Researcher: A single lysine stands among the many acidic residues at this site on the cell division protein SepF, from Eubacteriales. The binder is an antibody Fv, numbered sequentially along each chain.

Target: MEDNLDWEEPLTLEDVADLPRYQAESFSDAPELIQWVRKEEPFVLSVEDMPSEISRRIVDFLCGAVFLAGGRIRRLTMDHFLITPPED

Starting design: VH: EVQLVQSGAEVKKPGESLKISCKGSGYTFTKYYIGWVRQMPGKGLEWMGIIHPSIGFIRYSPSFQGQVTISADKSITTAYLQWSSLKASDTAMYYCARFQTTPSGYGYDLWGQGTLVTVSS VL: DIVMTQTPLSSPVTLGQPASISCRSSQSLQFGDTYNFLSWLQQRPGQPPRLLIYEASNRFSGVPDRFSGSGAGTDFTLKISRVEAEDVGVYYCMQTDDRPYTFGGGTKVEIK

Predicted starting complex, target first:
């Protein structure tokens, strides 16, 4: 989906401010992130303040988990990602 | 003042359509889920479904899937509950409520006043 | 669906005496280390529901301290330490752990 489609406004971090936000701190957060994916509720991953090597590993891991679950992951900012479950 | 204001009571006949509204004010409407809850006369509460206006996330209780449509119009900060063909068994009070998540906890912390829908021949 | 079983169905209480309402879920409402997705609502006669307790034990803003929630997992309790006339109404537990979200059957608190 293109970012500038007329019938769908781009999402900002403020638009999703009330969604659950998980601040990752290390790769040891991976098991809990899986629980969030399996819950099938929208949430935001933050990798703010993480070394880029570690954050890349976490994001790659989560992309794999979300792909397996049939969901979607999209970047909102440099450090924030929205995860949504598969369609009902 | 932070509030949800629902449209007025409705008296309808079976087979008619209906769209009732829930307008949020005093807070940033599009950032929060809005849920719909049914209360049949003299009965308890039943969760019907939920919408997040900004992300367009909508989920229905299986009991209501295909029976109603939940929608929202962000430009006028209003959520809707809609029937294409009412049945007498749809006679009930309908509430909208704001669902708040972290950091303030998971709960329906703001409720509309209710819309009484009466469907009778 | 998660079944919420609430007891008693009716709780007639003398003014100033305690009331205790039980809610049991068919599966654990605990998610991770942090959340118990259980709320308590009060519905006074002729009024919409209002939130009393969220996450099992946290009083919502403006709720008197005579209301307290406790429990975890599958067993939860709402207590009113000294019932007042304004506490008359129906109390519901509600889980928001897994969709569809479900309510207990309600407990009517009334003054005898």
């Amino acid at each position: 989906m293109e970012d500038n489609l007329d019938w769908e406004e781009p999402l900002t971090l403020e638009d999703v401010a009330d969604l659950p936000r998980y601040q990752a701190e290390s790769f040891s957060d991976a098991p809990e992130l899986i629980q969030w994916v399996r819950k099938e509720e929208p949430f935001v991953l933050s990798v703010e303040d993480m070394p880029s090597e570690i954050s890349r590993r976490i994001v790659d891991f989560l992309c794999g988990a979300v792909f397996l679950a049939g969901g979607r992951i999209r970047r909102l900012t440099m450090d924030h990602f929205l995860i949504t479950p598969p369609e009902d | 003042e932070v509030q949800l204001v629902q449209s007025g009571a409705e008296v309808k006949k079976p087979g008619e359509s209906l769209k009732i509204s829930c307008k949020g004010s005093g807070y940033t409407f599009t950032k929060y889920y809005i849920g719909w809850v049914r209360q049949m006369p003299g009965k308890g509460l039943e969760w019907m479904g939920i919408i997040h206006p900004s992300i367009g996330f909508i989920r229905y209780s299986p009991s209501f899937q295909g029976q109603v449509t939940i929608s929202a119009d962000k430009s006028i900060t209003t959520a809707y509950l809609q029937w294409s063909s009412l049945k007498a068994s749809d006679t009930a009070m309908y509430y909208c409520a704001r669902f708040q998540t972290t950091p303030s906890g998971y709960g329906y912390d703001l409720w509309g006043q209710g819309t009484l829908v009466t469907v009778s021949s | 669906d998660i079944v919420m079983t609430q007891t008693p169905l009716s709780s007639p209480v003398t003014l100033g005496q305690p009331a205790s309402i039980s809610c049991r879920s068919s599966q654990s409402l605990q998610f991770g280390d942090t959340y118990n997705f259980l709320s308590w609502l009060q519905q006074r006669p002729g009024q919409p529901p209002r939130l009393l307790i969220y996450e099992a034990s946290n009083r919502f803003s403006g709720v008197p301290d005579r209301f307290s929630g406790s429990g975890a997992g599958t067993d939860f309790t709402l207590k009113i330490s000294r019932v007042e006339a304004e506490d008359v109404g129906v109390y519901y537990c509600m889980q928001t752990d897994d969709r569809p979200y479900t309510f207990g059957g309600g407990t009517k608190v009334e003054i005898k």

How do they meet?

Modeller: The light chain surrounds that lysine, target Lys39, and reaches Trp36 and Glu41. The heavy chain covers target Glu14, Asp18, Asp88 and several leucines and prolines. All structures and outcomes here come from computed models of the interface, not from measurements.

Researcher: What does heavy-chain T101N do?

Modeller: Predicted binding is weaker. Heavy-chain Thr101, in CDR-H3, hydrogen-bonds to the side chain and backbone of target Asp18 and rests against Pro20. Asparagine trades all this for a bond to target Glu41. Heavy-chain His52 picks up a bond to target Asp18, apparently without making up the loss. The starting design remains the parent.

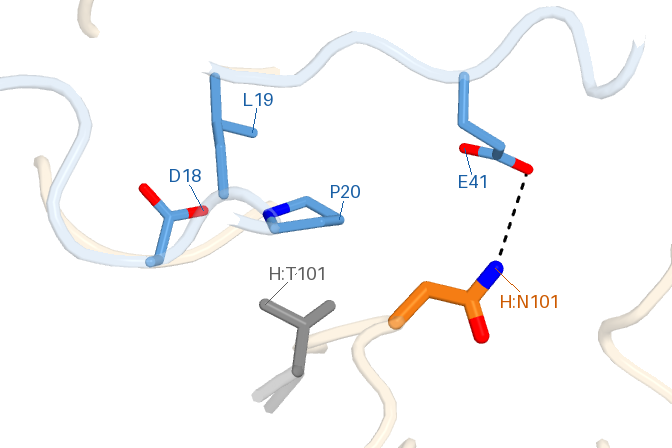
Heavy-chain T101N is shown with the old side chain gray, the new one orange, and target Asp18, Leu19, Pro20 and Glu41 blue. Throughout, dashed lines are the polar contacts of just the one model drawn; only those that persist from model to model count as bonds in the text.

Researcher: And heavy-chain Y32K/F57M?

Modeller: This design is far less likely to bind, by the model. In the parent, heavy-chain Tyr32 lies against target Asp18, and heavy-chain Phe57 against target Pro42 and Pro85. Losing either ring could matter, but the variant has no reliable placement from which to read new contacts.

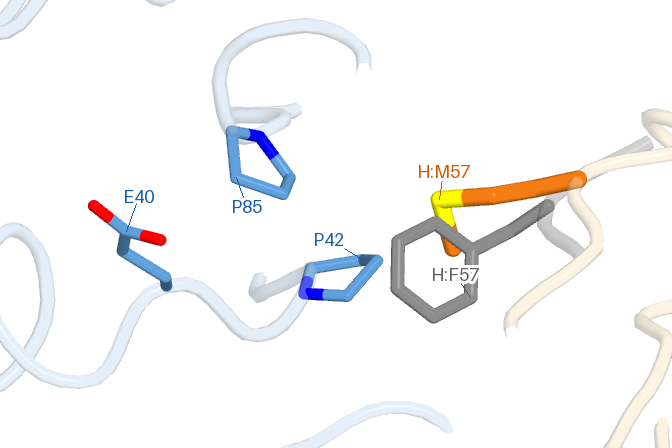
Heavy-chain F57M is laid onto the parent's pose near target Glu40, Pro42 and Pro85.

Researcher: What about heavy-chain K31R?

Modeller: Predicted affinity increases, and this becomes the parent. In CDR-H1, arginine keeps the lysine's salt bridge and packing with target Glu14 and also reaches Ala17. Its longer side chain and broad charged tip probably cover more of the target while preserving the charge pair.

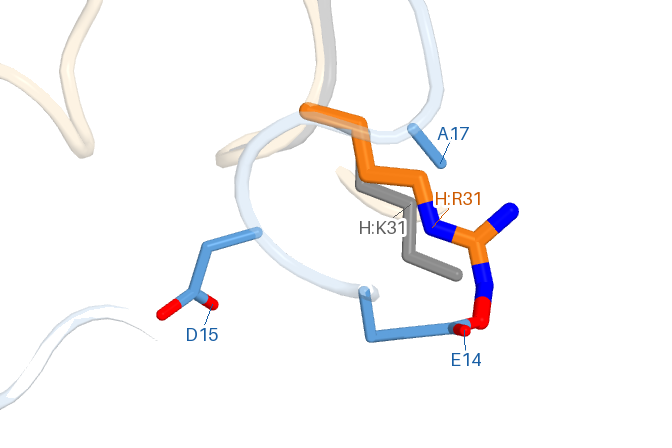
Heavy-chain K31R appears beside target Glu14, Asp15 and Ala17.

Researcher: How does heavy-chain T102S/P103N fare?

Modeller: It is predicted to bind more tightly, and both changes carry forward. Heavy-chain Thr102 only grazes target Ala17 and Asp18, whereas serine settles against Asp18, adding a backbone-to-backbone hydrogen bond and another to its side chain. Heavy-chain position 103 makes no lasting contact before or after. Dropping a methyl group or releasing proline's constraint may let the loop approach, but this pair cannot separate the two.

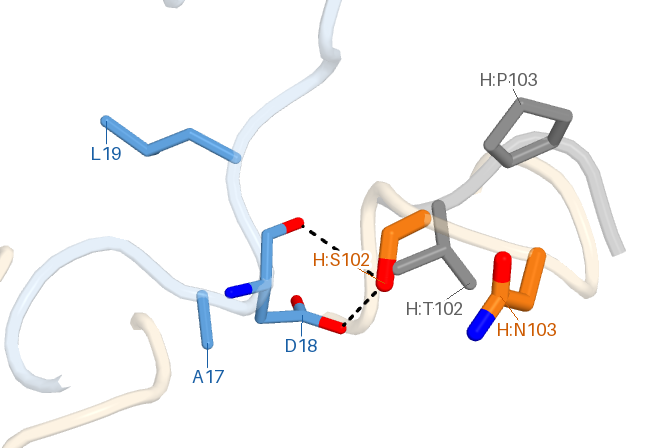
Heavy-chain T102S/P103N is drawn with target Ala17, Asp18 and Leu19.

Researcher: What happens with heavy-chain Y32F?

Modeller: Predicted binding is essentially unchanged, so the parent keeps tyrosine. Either ring lies against target Asp18, suggesting that the hydroxyl adds little. Heavy-chain Arg31 loses touch with target Asp18, and heavy-chain Tyr106 with target Pro20, at no evident cost.

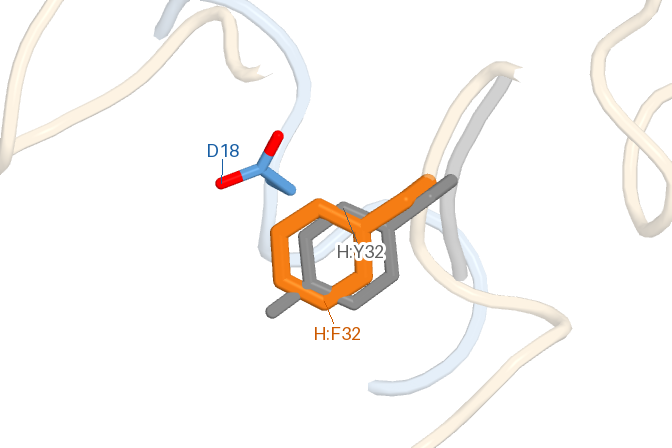
Heavy-chain Y32F is shown next to target Asp18.

Researcher: And heavy-chain F57Y/T101N?

Modeller: Predicted affinity decreases sharply. Tyrosine still covers target Pro42 and Pro85. Asparagine keeps a bond from its backbone to target Asp18 but lacks threonine's side-chain bonds, and heavy-chain Ser102 loses a bond and packing there too. That thinner network is a plausible cause, though the added tyrosine hydroxyl may contribute.

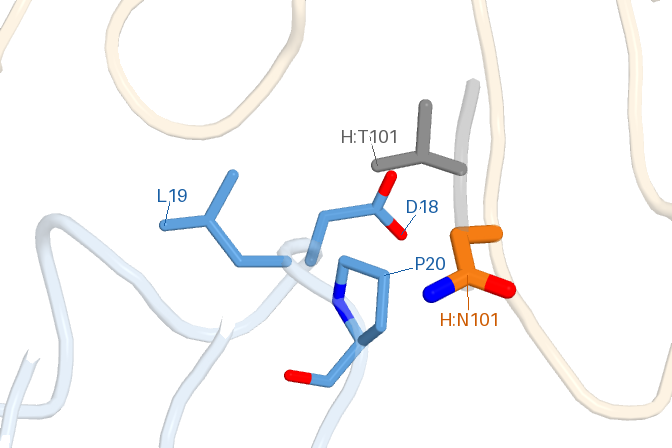
Heavy-chain T101N appears with target Asp18, Leu19 and Pro20.

Researcher: What about heavy-chain R59I with light-chain Y35I?

Modeller: Together they are predicted to impair binding severely. Heavy-chain Arg59, in CDR-H2, forms a salt bridge with target Asp88 and hydrogen-bonds to the backbone of Pro86; isoleucine can do neither. Light-chain position 35 loses only a faint touch on target Trp36. Despite new contacts elsewhere, the light-chain salt bridges to target Lys39 and Glu41 also disappear. The arginine looks the costlier loss, but it is not isolated.

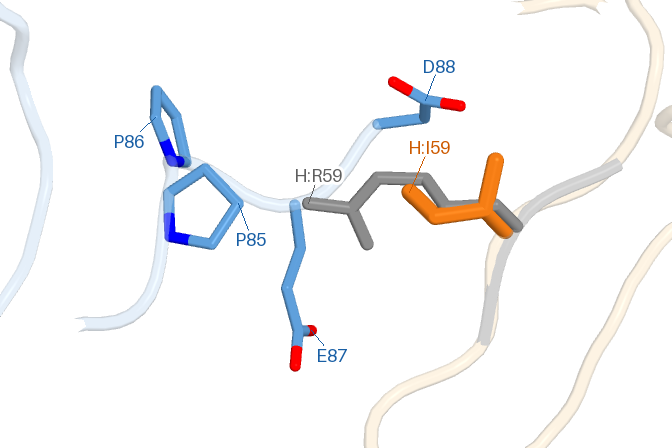
Heavy-chain R59I is drawn beside target Pro85, Pro86, Glu87 and Asp88.

Researcher: How does heavy-chain R31N/R59H compare with the parent?

Modeller: By the model, it is much less likely to bind. The parent's arginines pair with target Glu14 and Asp88, and both replacements are shorter and largely uncharged. Losing those charge pairs is a reasonable guess, although the variant's position is too uncertain to show it.

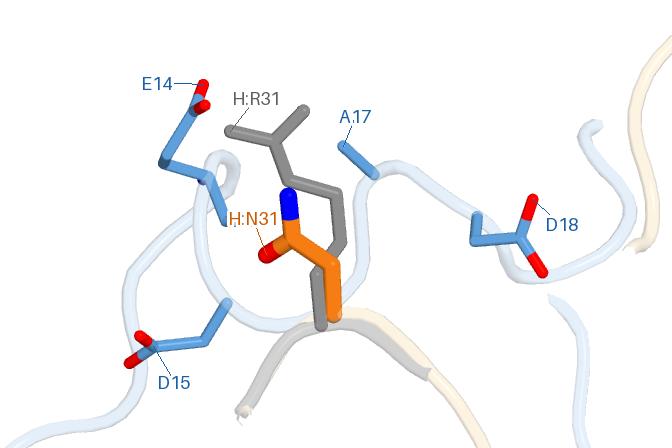
Heavy-chain R31N is overlaid on the parent's pose near target Glu14, Asp15, Ala17 and Asp18.

Researcher: And heavy-chain F57Y with light-chain F31L?

Modeller: Predicted binding is much weaker. Both positions keep their partners: target Pro42 and Pro85 for the tyrosine, and target Gln35, Trp36 and Lys39 for the leucine in CDR-L1. Nearby, some contacts form, while light-chain Asp97 loses its salt bridge to target Lys39 and light-chain Arg99 its bond to the target Glu40 backbone. These shifts do not clearly explain so large a drop.

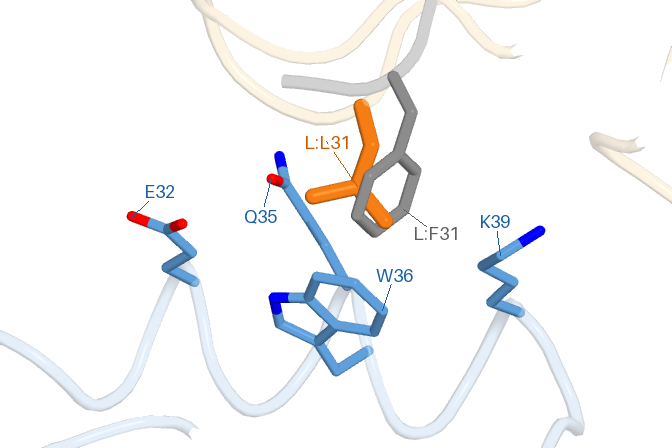
Light-chain F31L is shown with target Glu32, Gln35, Trp36 and Lys39.

Researcher: What does heavy-chain T101N do alone on the current parent?

Modeller: The design is predicted to bind more weakly. Asparagine touches target Asp18 and Pro20 and retains the bond from its own backbone, but threonine's side-chain bonds to Asp18 are gone. All three designs with this change lose them, which suggests that threonine holds its hydroxyl at a distance the longer amide cannot match.

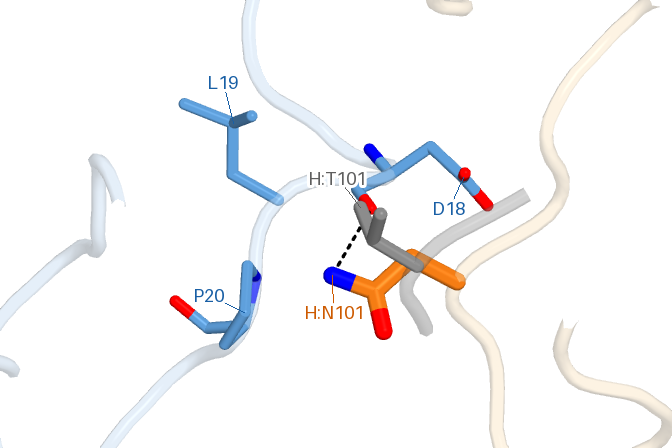
Heavy-chain T101N sits beside target Asp18, Leu19 and Pro20.

Researcher: What about heavy-chain R31Y?

Modeller: Predicted affinity decreases steeply. Tyrosine lies along target Glu14, Asp15 and Ala17, and hydrogen bonds appear elsewhere, but the salt bridge to Glu14 is lost. Since lysine and arginine both form that bridge, positive charge seems to be the main requirement here, with extra packing a secondary benefit.

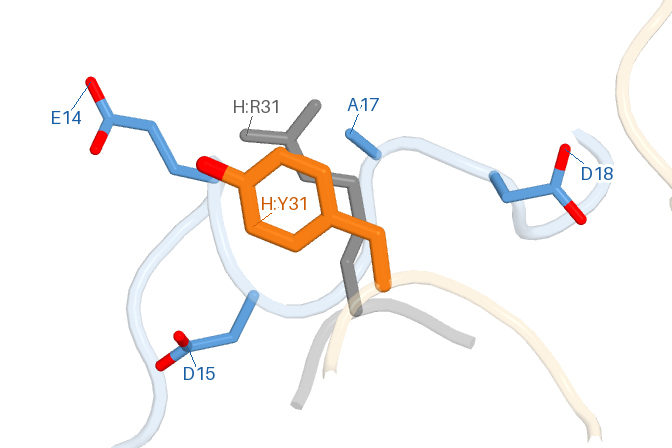
Heavy-chain R31Y appears with target Glu14, Asp15, Ala17 and Asp18.

Researcher: And heavy-chain S102T with light-chain F31L?

Modeller: The pair is predicted to impair binding greatly. Threonine gives up serine's hydrogen bonds and only brushes target Asp18, while leucine keeps target Gln35 and Trp36 but loses Lys39. Heavy-chain Asn103 is still present, so those bonds appear to need serine itself. Either change could account for part of the drop.

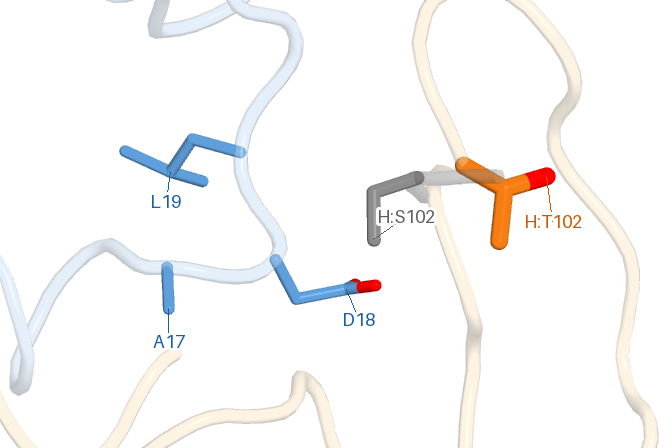
Heavy-chain S102T is drawn near target Ala17, Asp18 and Leu19.

Researcher: How does heavy-chain I55Y/R59K fare?

Modeller: The model finds it far less likely to bind and gives it no dependable pose. In the parent, heavy-chain Ile55 nestles against target Leu11 and Pro42, where tyrosine may be too bulky. Lysine keeps the charge of heavy-chain Arg59 but may not span target Pro86 and Asp88 as arginine's forked tip does.

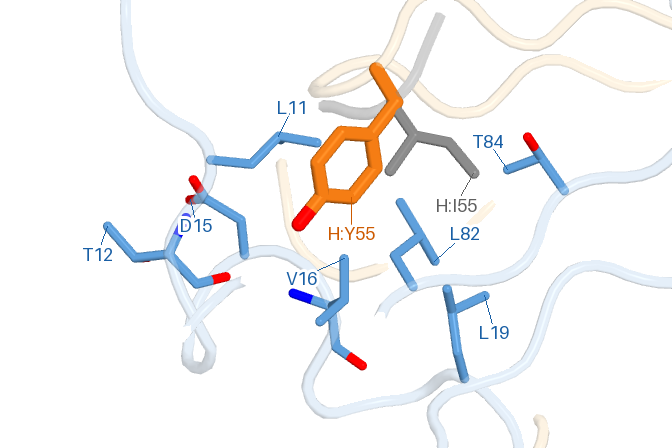
Heavy-chain I55Y is laid onto the parent's pose among target Leu11, Val16, Leu19, Leu82 and Thr84.

Researcher: What happens with heavy-chain I55T?

Modeller: Binding becomes far less likely, by the model. Threonine is branched like isoleucine, but smaller and polar, so it probably suits the nonpolar surface of target Leu11 and Pro42 poorly. Its contacts cannot be assigned with confidence, yet this single change marks the CDR-H2 position as sensitive.

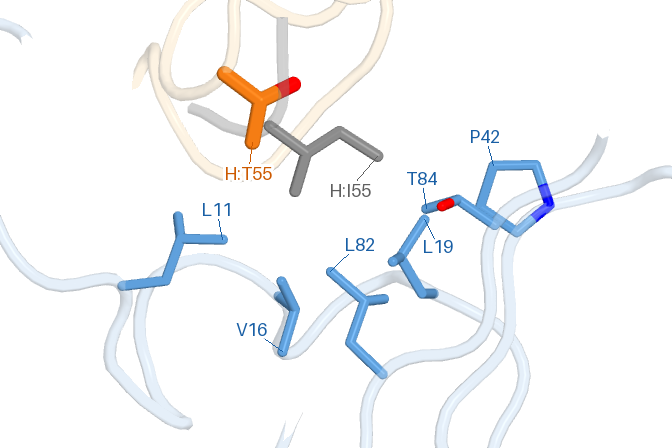
Heavy-chain I55T is overlaid on the parent's pose near target Leu11, Val16, Leu19, Pro42 and Leu82.

Researcher: And heavy-chain S102D?

Modeller: Predicted binding is weaker. Aspartate still packs against target Asp18 and bonds to it through the binder's backbone, but it puts a negative charge close to that residue's own. Repulsion is the likely cost, where serine offers a neutral hydrogen-bond donor.

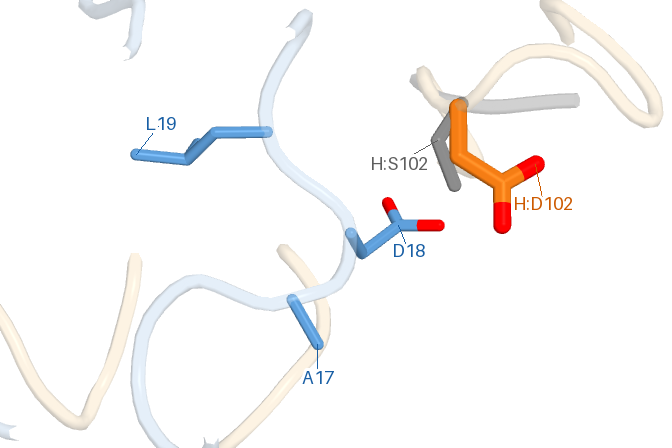
Heavy-chain S102D is shown beside target Ala17, Asp18 and Leu19.

Researcher: What does heavy-chain F57L do?

Modeller: This design is predicted to bind much more weakly. Phenylalanine spans target Pro42 and Pro85, whereas leucine reaches only Pro42. Flat aromatic faces stack well against proline rings, so hydrophobicity alone appears insufficient here.

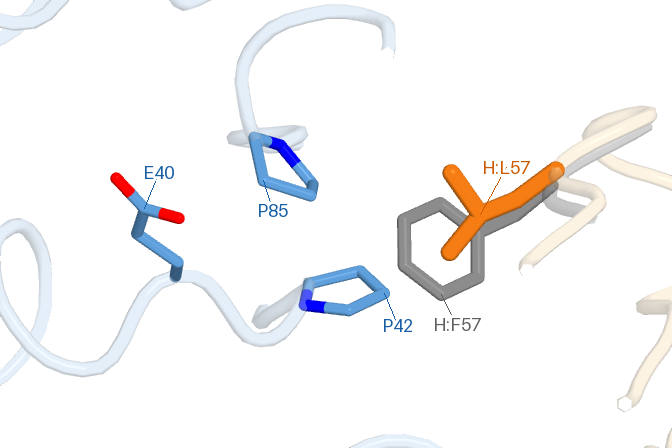
Heavy-chain F57L appears with target Glu40, Pro42 and Pro85.

Researcher: What about heavy-chain Q100L with light-chain F31L?

Modeller: Predicted affinity decreases. Heavy-chain position 100 scarcely meets target Asp18 with either residue. The light-chain leucine loses phenylalanine's contact with target Lys39, and light-chain Asp97 loses its salt bridge there. Every design with light-chain F31L gives up some contact with that lysine, a possible common cause, although each includes another change.

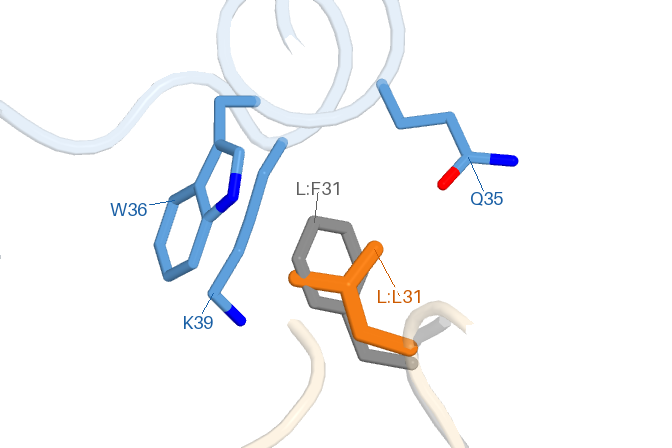
Light-chain F31L is drawn with target Gln35, Trp36 and Lys39.

Researcher: Which design is best overall?

Modeller: The one carrying heavy-chain K31R/T102S/P103N. Its predicted binding is much stronger than the starting design's, with moderate confidence in the modelled interface.

Its sequence: VH: EVQLVQSGAEVKKPGESLKISCKGSGYTFTRYYIGWVRQMPGKGLEWMGIIHPSIGFIRYSPSFQGQVTISADKSITTAYLQWSSLKASDTAMYYCARFQTSNSGYGYDLWGQGTLVTVSS VL: DIVMTQTPLSSPVTLGQPASISCRSSQSLQFGDTYNFLSWLQQRPGQPPRLLIYEASNRFSGVPDRFSGSGAGTDFTLKISRVEAEDVGVYYCMQTDDRPYTFGGGTKVEIK

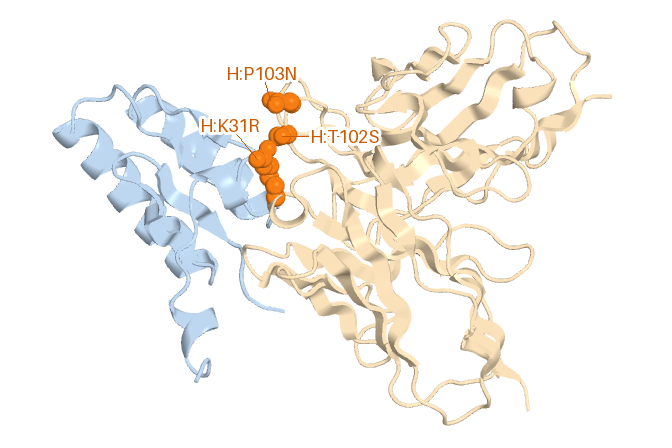
The whole complex shows the target in pale blue and the binder in pale orange, with the side chains of heavy-chain K31R/T102S/P103N as orange spheres.

Researcher: What does this target want from a binder?

Modeller: The predictions favor positive charge facing its acids: heavy-chain Arg31 at target Glu14 and, judging only from paired changes, heavy-chain Arg59 at target Asp88. Around target Asp18 they favor small hydroxyl-bearing residues, heavy-chain Thr101 and Ser102, with either tyrosine or phenylalanine at heavy-chain position 32.

On the nonpolar surface, they favor heavy-chain Ile55 against target Leu11 and Pro42, and the ring of heavy-chain Phe57 across target Pro42 and Pro85. Light-chain Phe31 and Asp97 hold target Lys39, and light-chain Arg99 pairs with target Glu41, though none is changed on its own.

The predictions argue against an amide at heavy-chain position 101, an acid at 102, a small polar residue at 55, a smaller aliphatic one at 57, and trading the salt bridge to target Glu14 for packing alone.